Recognition of a DUF2384 domain by a nanobody

The target was a DUF2384 domain-containing protein from Alphaproteobacteria.

Target sequence: MSAAKSVAAAVSGSIDTAQTRDALEIFSEIAEHWGLSTDQQINLLGSPARSTFFKWKKEGGTLPADTQERLSHIYSIYKALEILLPDTSVADGWMKRSNRAFAGESALERALTGLSGVYEVRRYLDAQRG

Starting nanobody, numbered sequentially along the chain: QVQLQESGGGLVQAGGSLRLSCAASGTIFSINYMGWYRQAPGKERELVAGIKDDGTTSYADSVKSRFTISRDNAKNTVYLQMNSLKPEDTAVYYCAANLLPRSKKFYWGQGTQVTVSS

Computed backbone of the complex, before any changes:
């Protein structure tokens, strides 16, 4: 492997400042619909420092791969809810509702435990779509 | 940031055909909706055709049966096949996209001129 070409390819795989700002705008819209607190938003993105979270929203920056994966799952969760639950108020409230599938916890409580919890919620909803 | 690149515009005689393309880039998300809008000088921008990631389409009545929208989700690219073109189809055609259902945030391309001569 050519070291020079491999380094360039690896750097080009990162998302840029404008992409980060756009991604955080989308996340903020989802968070508004779900009624999430700032602390819950920070947790769902992988618990960045508070200053880093607000920097991402205002100026952009480089998102860690973990945060990019979380955003992908959260986006997919939102889309699945739109498909499964045509009533907007039911769809927007679903993440906070107590749920038998999560042992009486909410899907949000499960997602706040970590990336595996976020993925578990996504997988559950994907299974409901058939 | 999300970037939309239109191509395929130009000058064509009435009754002719054109195919517009728009490629989206610059996002880690799939694209929820892509569409074509047009604006003639002094007129409001109007919807021409739209398509969602599940393939659901919509068309303005004025272009139904003459225009066909399609998309390639793997390439985040939308196409507009325009047949039986009329002088009143003359306009700047803009690609538009949003990333999230019920989002008010739309991204727009720079536009491509379509001119239909009689």
């Amino acid at each position: 492997m050519s070291a020079a070409k491999s380094v360039a390819a690896a750097v080009s795989g990162s998302i840029d400042t404008a992409q980060t700002r756009d991604a955080l705008e989308i996340f903020s819209e989802i968070a508004e619909h779900w009624g999430l607190s700032t602390d819950q938003q920070i947790n769902l993105l992988g618990s960045p420092a508070r200053s880093t979270f607000f920097k991402w929203k205002k100026e952009g920056g480089t998102l860690p791969a973990d945060t990019q994966e979380r955003l992908s799952h959260i986006y997919s969760i939102y889309k699945a809810l739109e498909i499964l639950l045509p009533d907007t108020s039911v769809a927007d409230g679903w993440m906070k509702r107590s749920n038998r599938a999560f042992a009486g916890e909410s899907a949000l409580e499960r997602a706040l435990t970590g990336l595996s919890g976020v993925y578990e919620v996504r997988r559950y909803l994907d299974a409901q779509r058939g | 940031q999300v970037q939309l690149q239109e191509s395929g515009g130009g000058l064509v005689q009435a009754g002719g055909s054109l195919r517009l393309s728009c490629a989206a880039s610059g996002t880690i998300f799939s694209i929820n909706y892509m569409g074509w809008y047009r604006q003639a000088p002094g007129k409001e921008r109007e919807l021409v055709a739209g398509i969602k990631d599940d393939g659901t389409t919509s068309y303005a009545d004025s272009v139904k049966s003459r225009f066909t929208i399609s998309r390639d989700n793997a390439k985040n690219t939308v196409y507009l096949q325009m047949n039986s073109l009329k002088p009143e189809d003359t306009a700047v055609y803009y690609c538009a996209a949003n990333l999230l259902p019920r989002s008010k945030k739309f991204y727009w391309g720079q536009g491509t001129q379509v001119t239909v001569s009689s």

All structures and binding effects described here were predicted by computation, not measured in a laboratory.

The first trial made two substitutions in the binder, F29→W in CDR1 and L100→I in CDR3. F29 had rested against target A23, I26, L71 and Y75, and L100 against target I26, E29, I30, Y75 and Y78. So edited, the binder was predicted to bind more strongly, and it became the parent, the design on which further changes were made. W29 gave up target I26 but reached S72, while I100 kept all its predecessor's partners except E29. Elsewhere, binder K104 gained a backbone hydrogen bond to target E29, and binder K105 a salt bridge to target D22. The larger ring may have covered this mostly nonpolar helical surface better, although the two substitutions could not be judged separately.

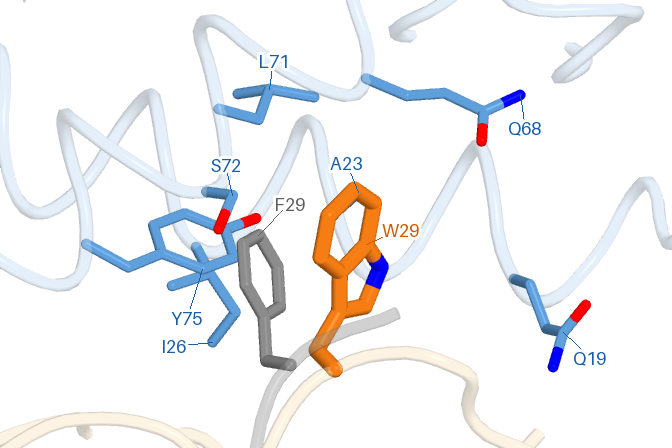
F29→W near target A23, I26, L71, S72 and Y75, with the old side chain in gray, the new one in orange and target residues in blue. Throughout, dashed lines are the polar contacts of just the one model drawn; only those that persist from model to model count as bonds in the text.

The second trial combined I28→L in CDR1, D53→M in CDR2 and K104→R in CDR3. I28 had grazed target Q19 and Q68, D53 had formed a salt bridge with target K79, and K104 had bonded to target E29 through its backbone. Together the changes appeared inconsequential for predicted binding, and the parent was kept. L28 met target I15 and R104 added salt bridges to target E29 and E32, but M53 found no steady partner and binder K105 lost its pairing with target E25. Gains and losses may have cancelled.

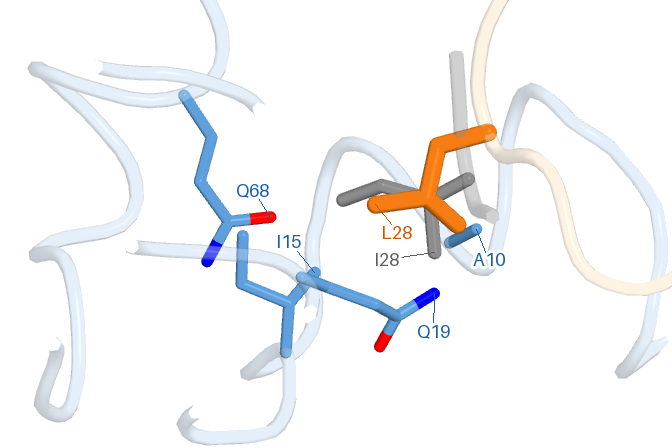
I28→L with target A10, I15, Q19 and Q68.

The third trial tested P101→L in CDR3. The proline had lain against target Y78, K79 and E82, with a backbone hydrogen bond to Y78. Introducing leucine lowered predicted binding sharply, and it was discarded. L101 only brushed target E82, and the hydrogen bond was gone. Proline's compact ring restricts the backbone, so it probably both fitted this surface and held the loop in a suitable shape.

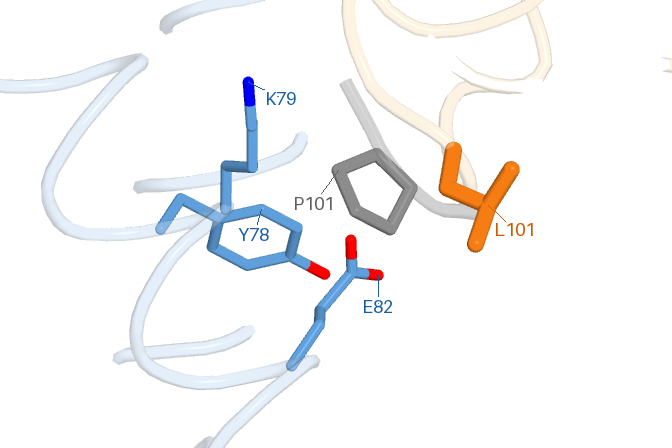
P101→L with target Y78, K79 and E82.

The fourth trial paired P101→L with the reversion W29→F, removing the proline from target Y78, K79 and E82 and the tryptophan from target A23, L71, S72 and Y75. In the model, this mutant looked like a step backward and was set aside. The binder shifted, F29 resumed its original contacts, and L101 again made little contact. Binder S30 and L99 regained backbone hydrogen bonds to target Y75, while those to target Q19 and E29 were lost. The rearrangement may explain why the penalty was smaller than with P101→L alone.

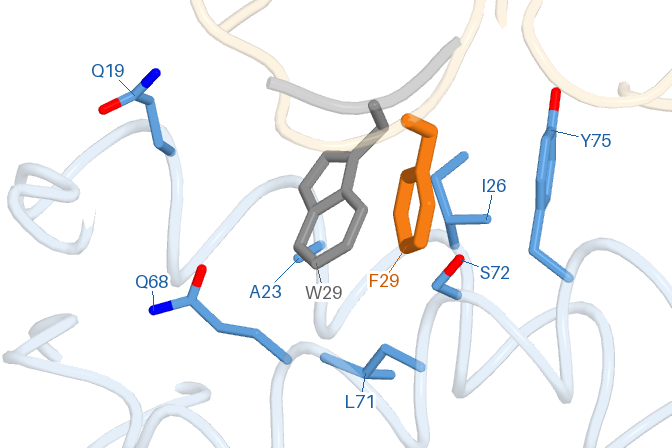
W29→F with target A23, I26, L71, S72 and Y75.

The fifth trial joined W29→F to I100→R and R102→N in CDR3. Besides the contacts of W29, this involved those of I100 with target I26, I30, Y75 and Y78. R102 had lain against target H33 and T88, hydrogen-bonded to Y78 and formed salt bridges with E82 and D92. The effect was a large fall in predicted affinity, and the parent stayed. No reliable binding arrangement emerged, so individual contacts could not be assessed. Placing a charge at a nonpolar site and removing one from an acidic site were both plausible causes.

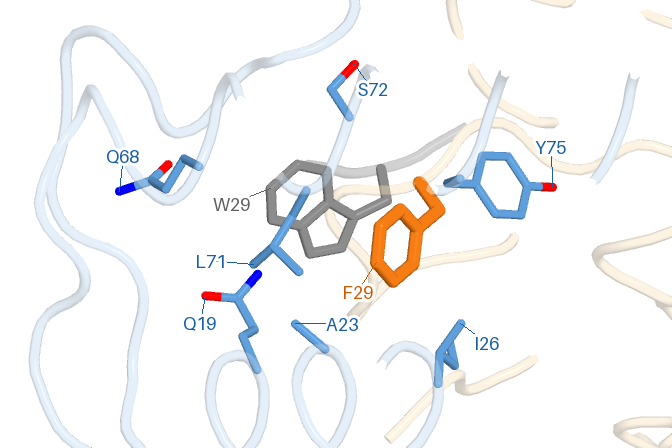
W29→F with target Q19, A23, I26, L71, S72 and Y75.

The sixth trial made G26→D in CDR1, where the glycine backbone had hydrogen-bonded to target Q19. Carrying aspartate, the binder was predicted to bind worse than the parent and was not retained. D26 barely reached Q19, and binder R102 lost contact with target T88. Glycine allows backbone shapes that other residues adopt less easily, and the loop in this parent may have relied on that freedom.

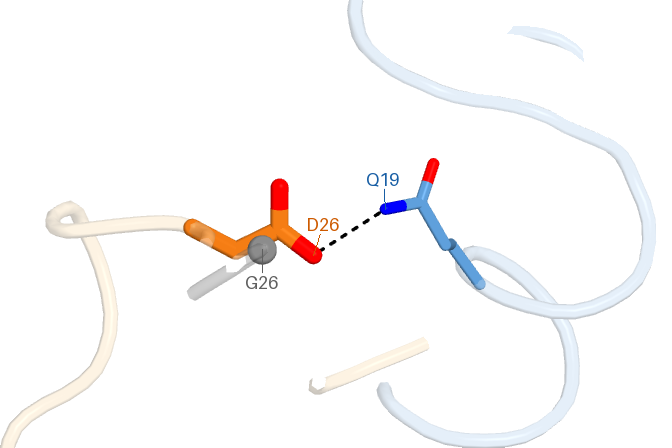
G26→D near target Q19, with the old binder laid onto the new pose.

The seventh trial again replaced the glycine bonded to target Q19, combining G26→D with S58→N at a CDR2 position that had no steady target contact. With these substitutions the binder was expected to bind less strongly, so the parent remained. N58 stayed out of contact and D26 again lacked the hydrogen bond, which pointed to the same cause as before.

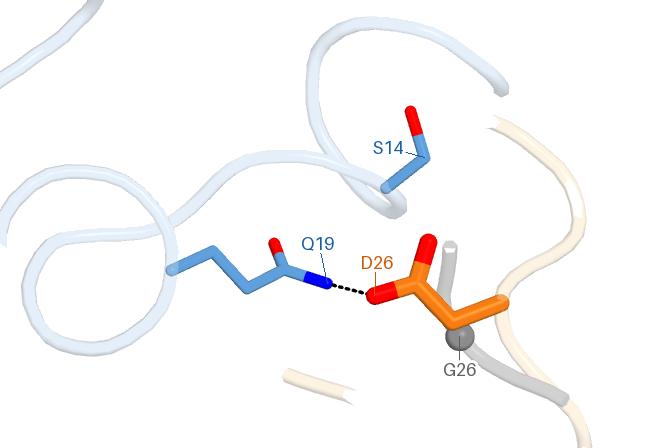
G26→D near target S14 and Q19, with the old binder laid onto the new pose.

The eighth trial combined D54→E in CDR2 with P101→S. D54 had no lasting partner, whereas P101 had lain against target Y78, K79 and E82. The pair appeared highly detrimental to predicted binding and was dropped. E54 made no steady contact. S101 kept the backbone hydrogen bond to target Y78 and added a hydrogen bond to E82, but the proline's packing disappeared and binder I100 left target I30. Together with the leucine result, this suggested that the ring's fit and rigidity mattered more than an extra polar contact.

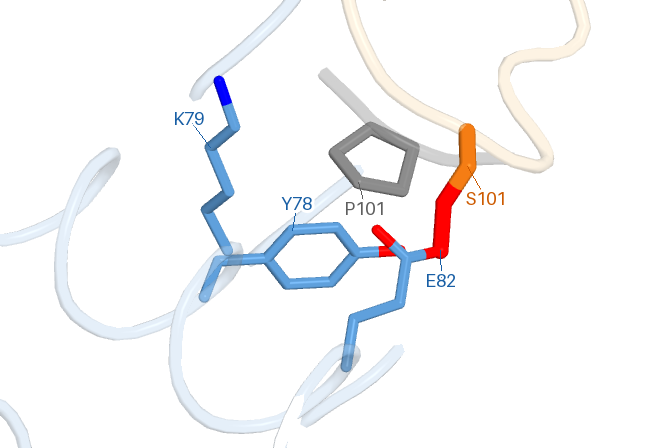
P101→S with target Y78, K79 and E82.

The ninth trial made T27→V in CDR1, where threonine had only skimmed target Q19. Introducing valine raised predicted binding, and the variant became the parent. V27 had no steady contact of its own, but the binder shifted and its I28 settled against target Q19, D22 and A23. Hydrogen bonds from binder G26 to target Q19 and from binder S30 to target K79 were lost, as was the contact of binder I100 with target I30. Exchanging a hydroxyl for a methyl group seemed to act indirectly, by improving how the neighboring residue sat.

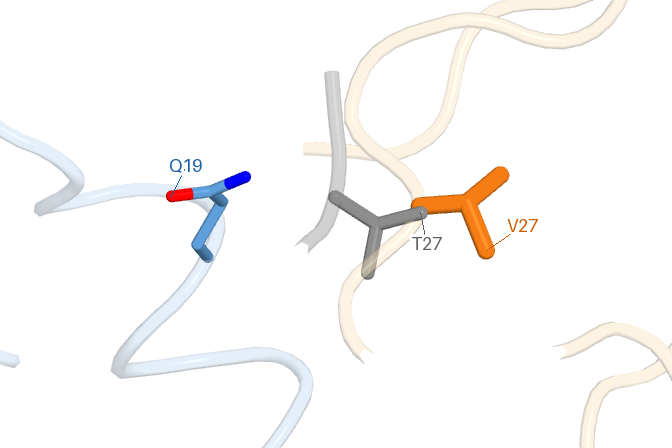
T27→V with target Q19.

The tenth trial combined I28→T with D53→E. I28 now lay against target Q19, D22 and A23, and D53 was paired with target K79. The mutant looked like a setback for predicted binding and was not kept. E53 preserved the salt bridge. T28 touched target I15 and hydrogen-bonded to Q19 but withdrew from D22 and A23, and binder W29 lost a contact it had acquired with target I26. Although the contacts lost in the preceding trial returned, a small polar residue probably covered this helix less well.

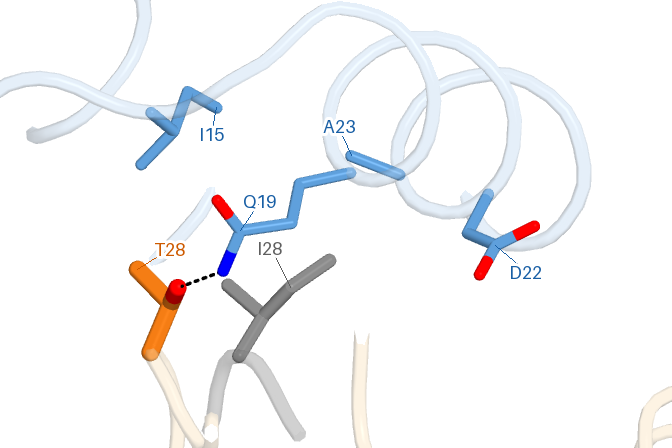
I28→T with target I15, Q19, D22 and A23.

The eleventh trial made I28→M and, in CDR3, L99→Y. I28 had touched target Q19, D22 and A23, and L99 had touched target I26. The result was higher predicted affinity, and both substitutions entered the parent. M28 kept the isoleucine's partners and extended to target I15, while Y99 stayed on target I26. Binder W29 also reached target I15, though it left S72, and binder G26 and I100 recovered their contacts with target Q19 and I30. Methionine's long, flexible side chain may have suited the site, but its contribution could not be separated from the tyrosine's.

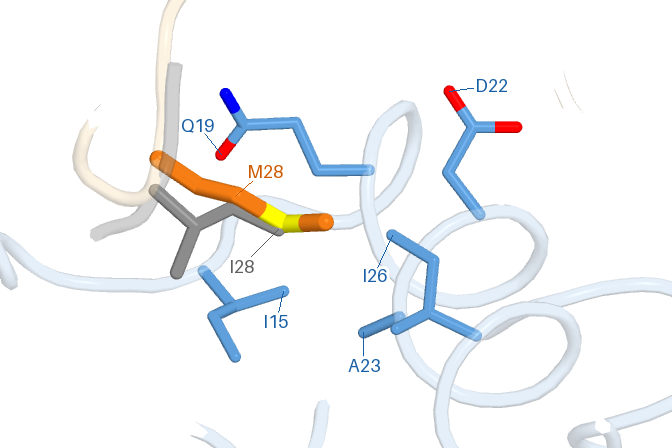
I28→M with target I15, Q19, D22, A23 and I26.

The twelfth trial tested R102→Y alone. The arginine had bridged target E82 and D92 while also engaging H33, Y78 and T88. Carrying tyrosine, the binder bound worse than the parent in the prediction, and arginine was retained. Y102 made no steady contact, and neighboring P101 lost its backbone hydrogen bond to target Y78. A neutral ring evidently could not replace a long, positively charged side chain between acidic residues.

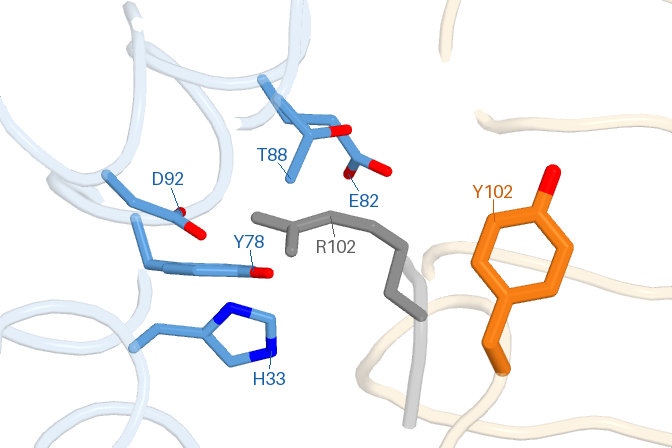
R102→Y with target H33, Y78, E82, T88 and D92.

The thirteenth trial made S30→G in CDR1, where serine had hydrogen-bonded to target Y75 through its backbone. The edited binder was predicted to bind about as strongly, and the parent was unchanged. G30 made the same bond, suggesting that the serine side chain had added little.

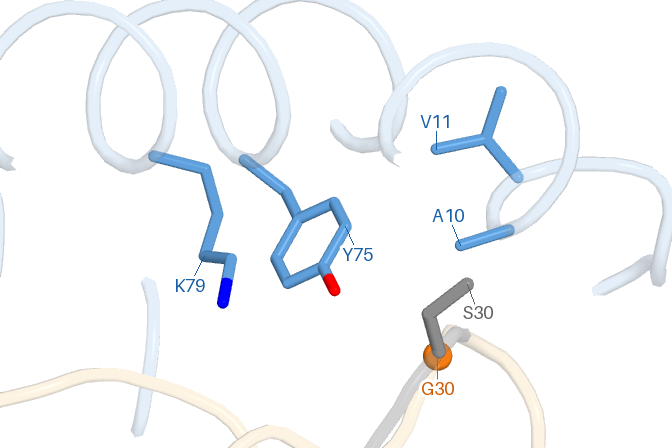
S30→G with target A10, V11, Y75 and K79.

The fourteenth trial combined G26→K with S103→N in CDR3. G26 had a backbone hydrogen bond to target Q19, and S103 a hydrogen bond to target E29. These substitutions appeared very damaging to predicted binding and were discarded. The complex could not be modelled with confidence, leaving it unclear whether either larger side chain, or both, was responsible.

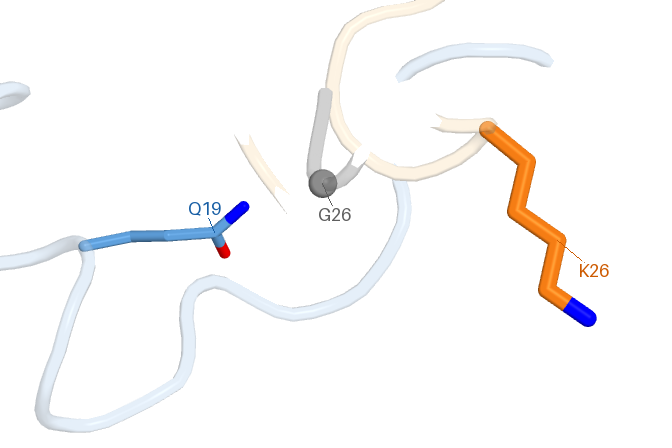
G26→K near target Q19, with the variant laid onto the earlier design's pose.

The fifteenth trial made Y99→T and I100→R. Y99 had rested on target I26, and I100 on target I26, I30, Y75 and Y78. Introducing the pair greatly lowered predicted binding, so neither was kept. T99 exchanged its packing for a backbone hydrogen bond to target Y75. R100 formed a salt bridge with target E29 but lost I30 and Y75, and CDR1 lost several contacts as well. The new polar bonds probably could not repay the loss of hydrophobic packing, a reading consistent with the earlier R100 variant.

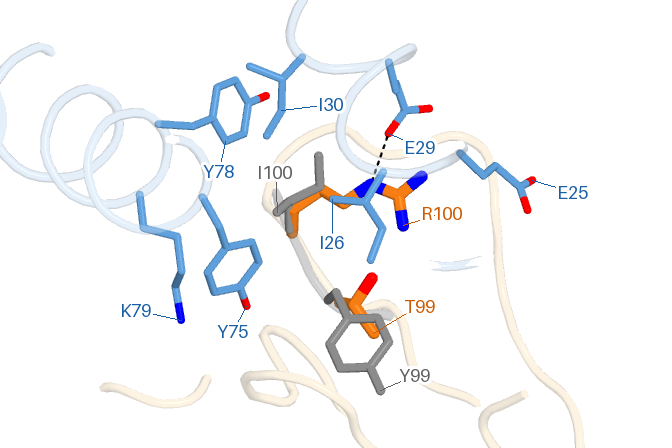
I100→R and Y99→T with target I26, E29, I30, Y75 and Y78.

The sixteenth trial combined G26→D and S30→P with K52→T in CDR2. The backbones of G26 and S30 had hydrogen-bonded to target Q19 and Y75 respectively, and K52 had no steady partner. In the model this mutant looked like an improvement, and it became the parent. P30 kept the backbone bond and added packing against target Y75, binder W29 gained a hydrogen bond to target S72, and T52 remained out of contact. Unlike in earlier trials, D26 preserved the bond to target Q19. The remodelled CDR1, perhaps stiffened by proline, may have accommodated aspartate better, but no single substitution could be credited.

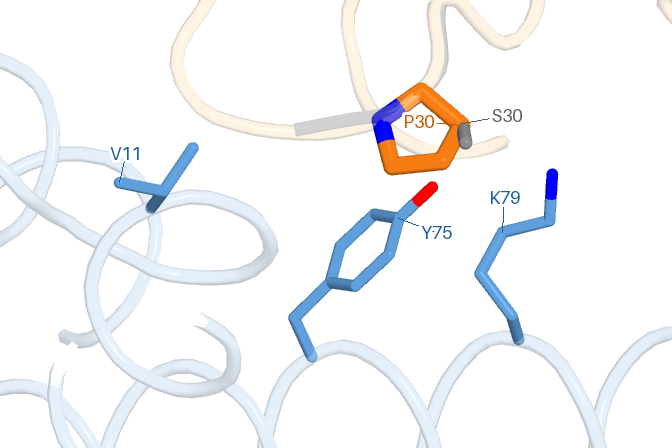
S30→P with target V11, Y75 and K79.

The seventeenth trial made the reversions V27→T and W29→F. V27 had barely met target Q19, while W29 had lain against target I15, A23, I26, L71 and Y75 and hydrogen-bonded to S72. The consequence was a steep drop in predicted affinity, and the parent stood. T27 remained peripheral, and F29 reached neither target I15 nor S72. Binder M28 left target Q19 and D22, and binder K105 lost its salt bridge to target D22, despite new hydrogen bonds to that residue from binder V2 and Y99. The smaller ring, which cannot donate a hydrogen bond, and the displacement of M28 probably both contributed.

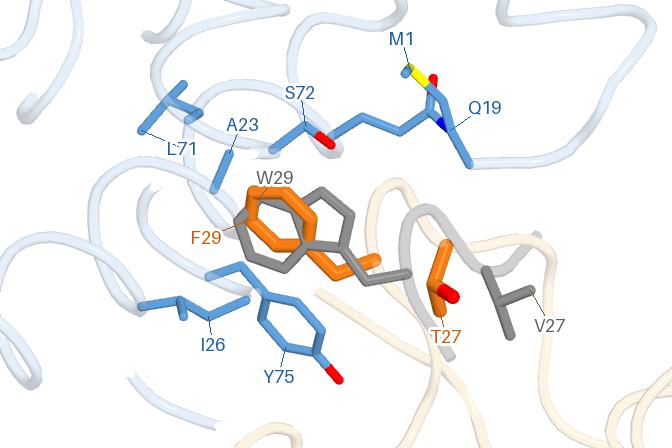
W29→F and V27→T with target Q19, A23, I26, L71, S72 and Y75.

The best design was therefore that of the sixteenth trial, carrying G26→D, T27→V, I28→M, F29→W, S30→P, K52→T, L99→Y and L100→I. It had a confidently modelled interface and was predicted to bind far better than the starting nanobody.

Final sequence: QVQLQESGGGLVQAGGSLRLSCAASDVMWPINYMGWYRQAPGKERELVAGITDDGTTSYADSVKSRFTISRDNAKNTVYLQMNSLKPEDTAVYYCAANYIPRSKKFYWGQGTQVTVSS

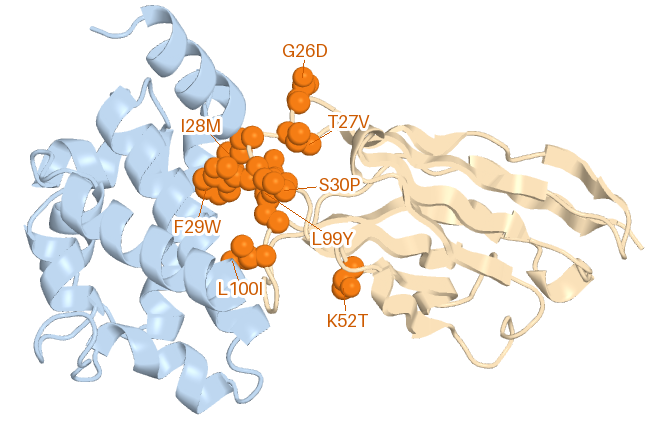
The final complex, with the target in pale blue, the binder in pale orange and side chains that differ from the start as orange spheres.

Overall, the predictions favored a binder that covered the target's nonpolar helical surface with CDR1 and CDR3. In CDR1 this meant a long nonpolar side chain at position 28 and tryptophan at 29, together spanning target I15, A23, I26, L71 and Y75, with valine at 27 in an indirect role. Proline at 30 and aspartate at 26 were favored only as part of a combination, and aspartate alone was unfavorable in an earlier parent. In CDR3 the predictions favored hydrophobic residues at 99 and 100 against target I26, I30, Y75 and Y78, proline at 101, and arginine at 102 facing target E82 and D92. Binder D53, S103, K104 and K105 supplied polar contacts with target K79, E29, D22 and E25, though their individual importance was not established. The changes to avoid were replacing P101 or R102, placing a charge at position 100, and trading close packing for additional hydrogen bonds or salt bridges.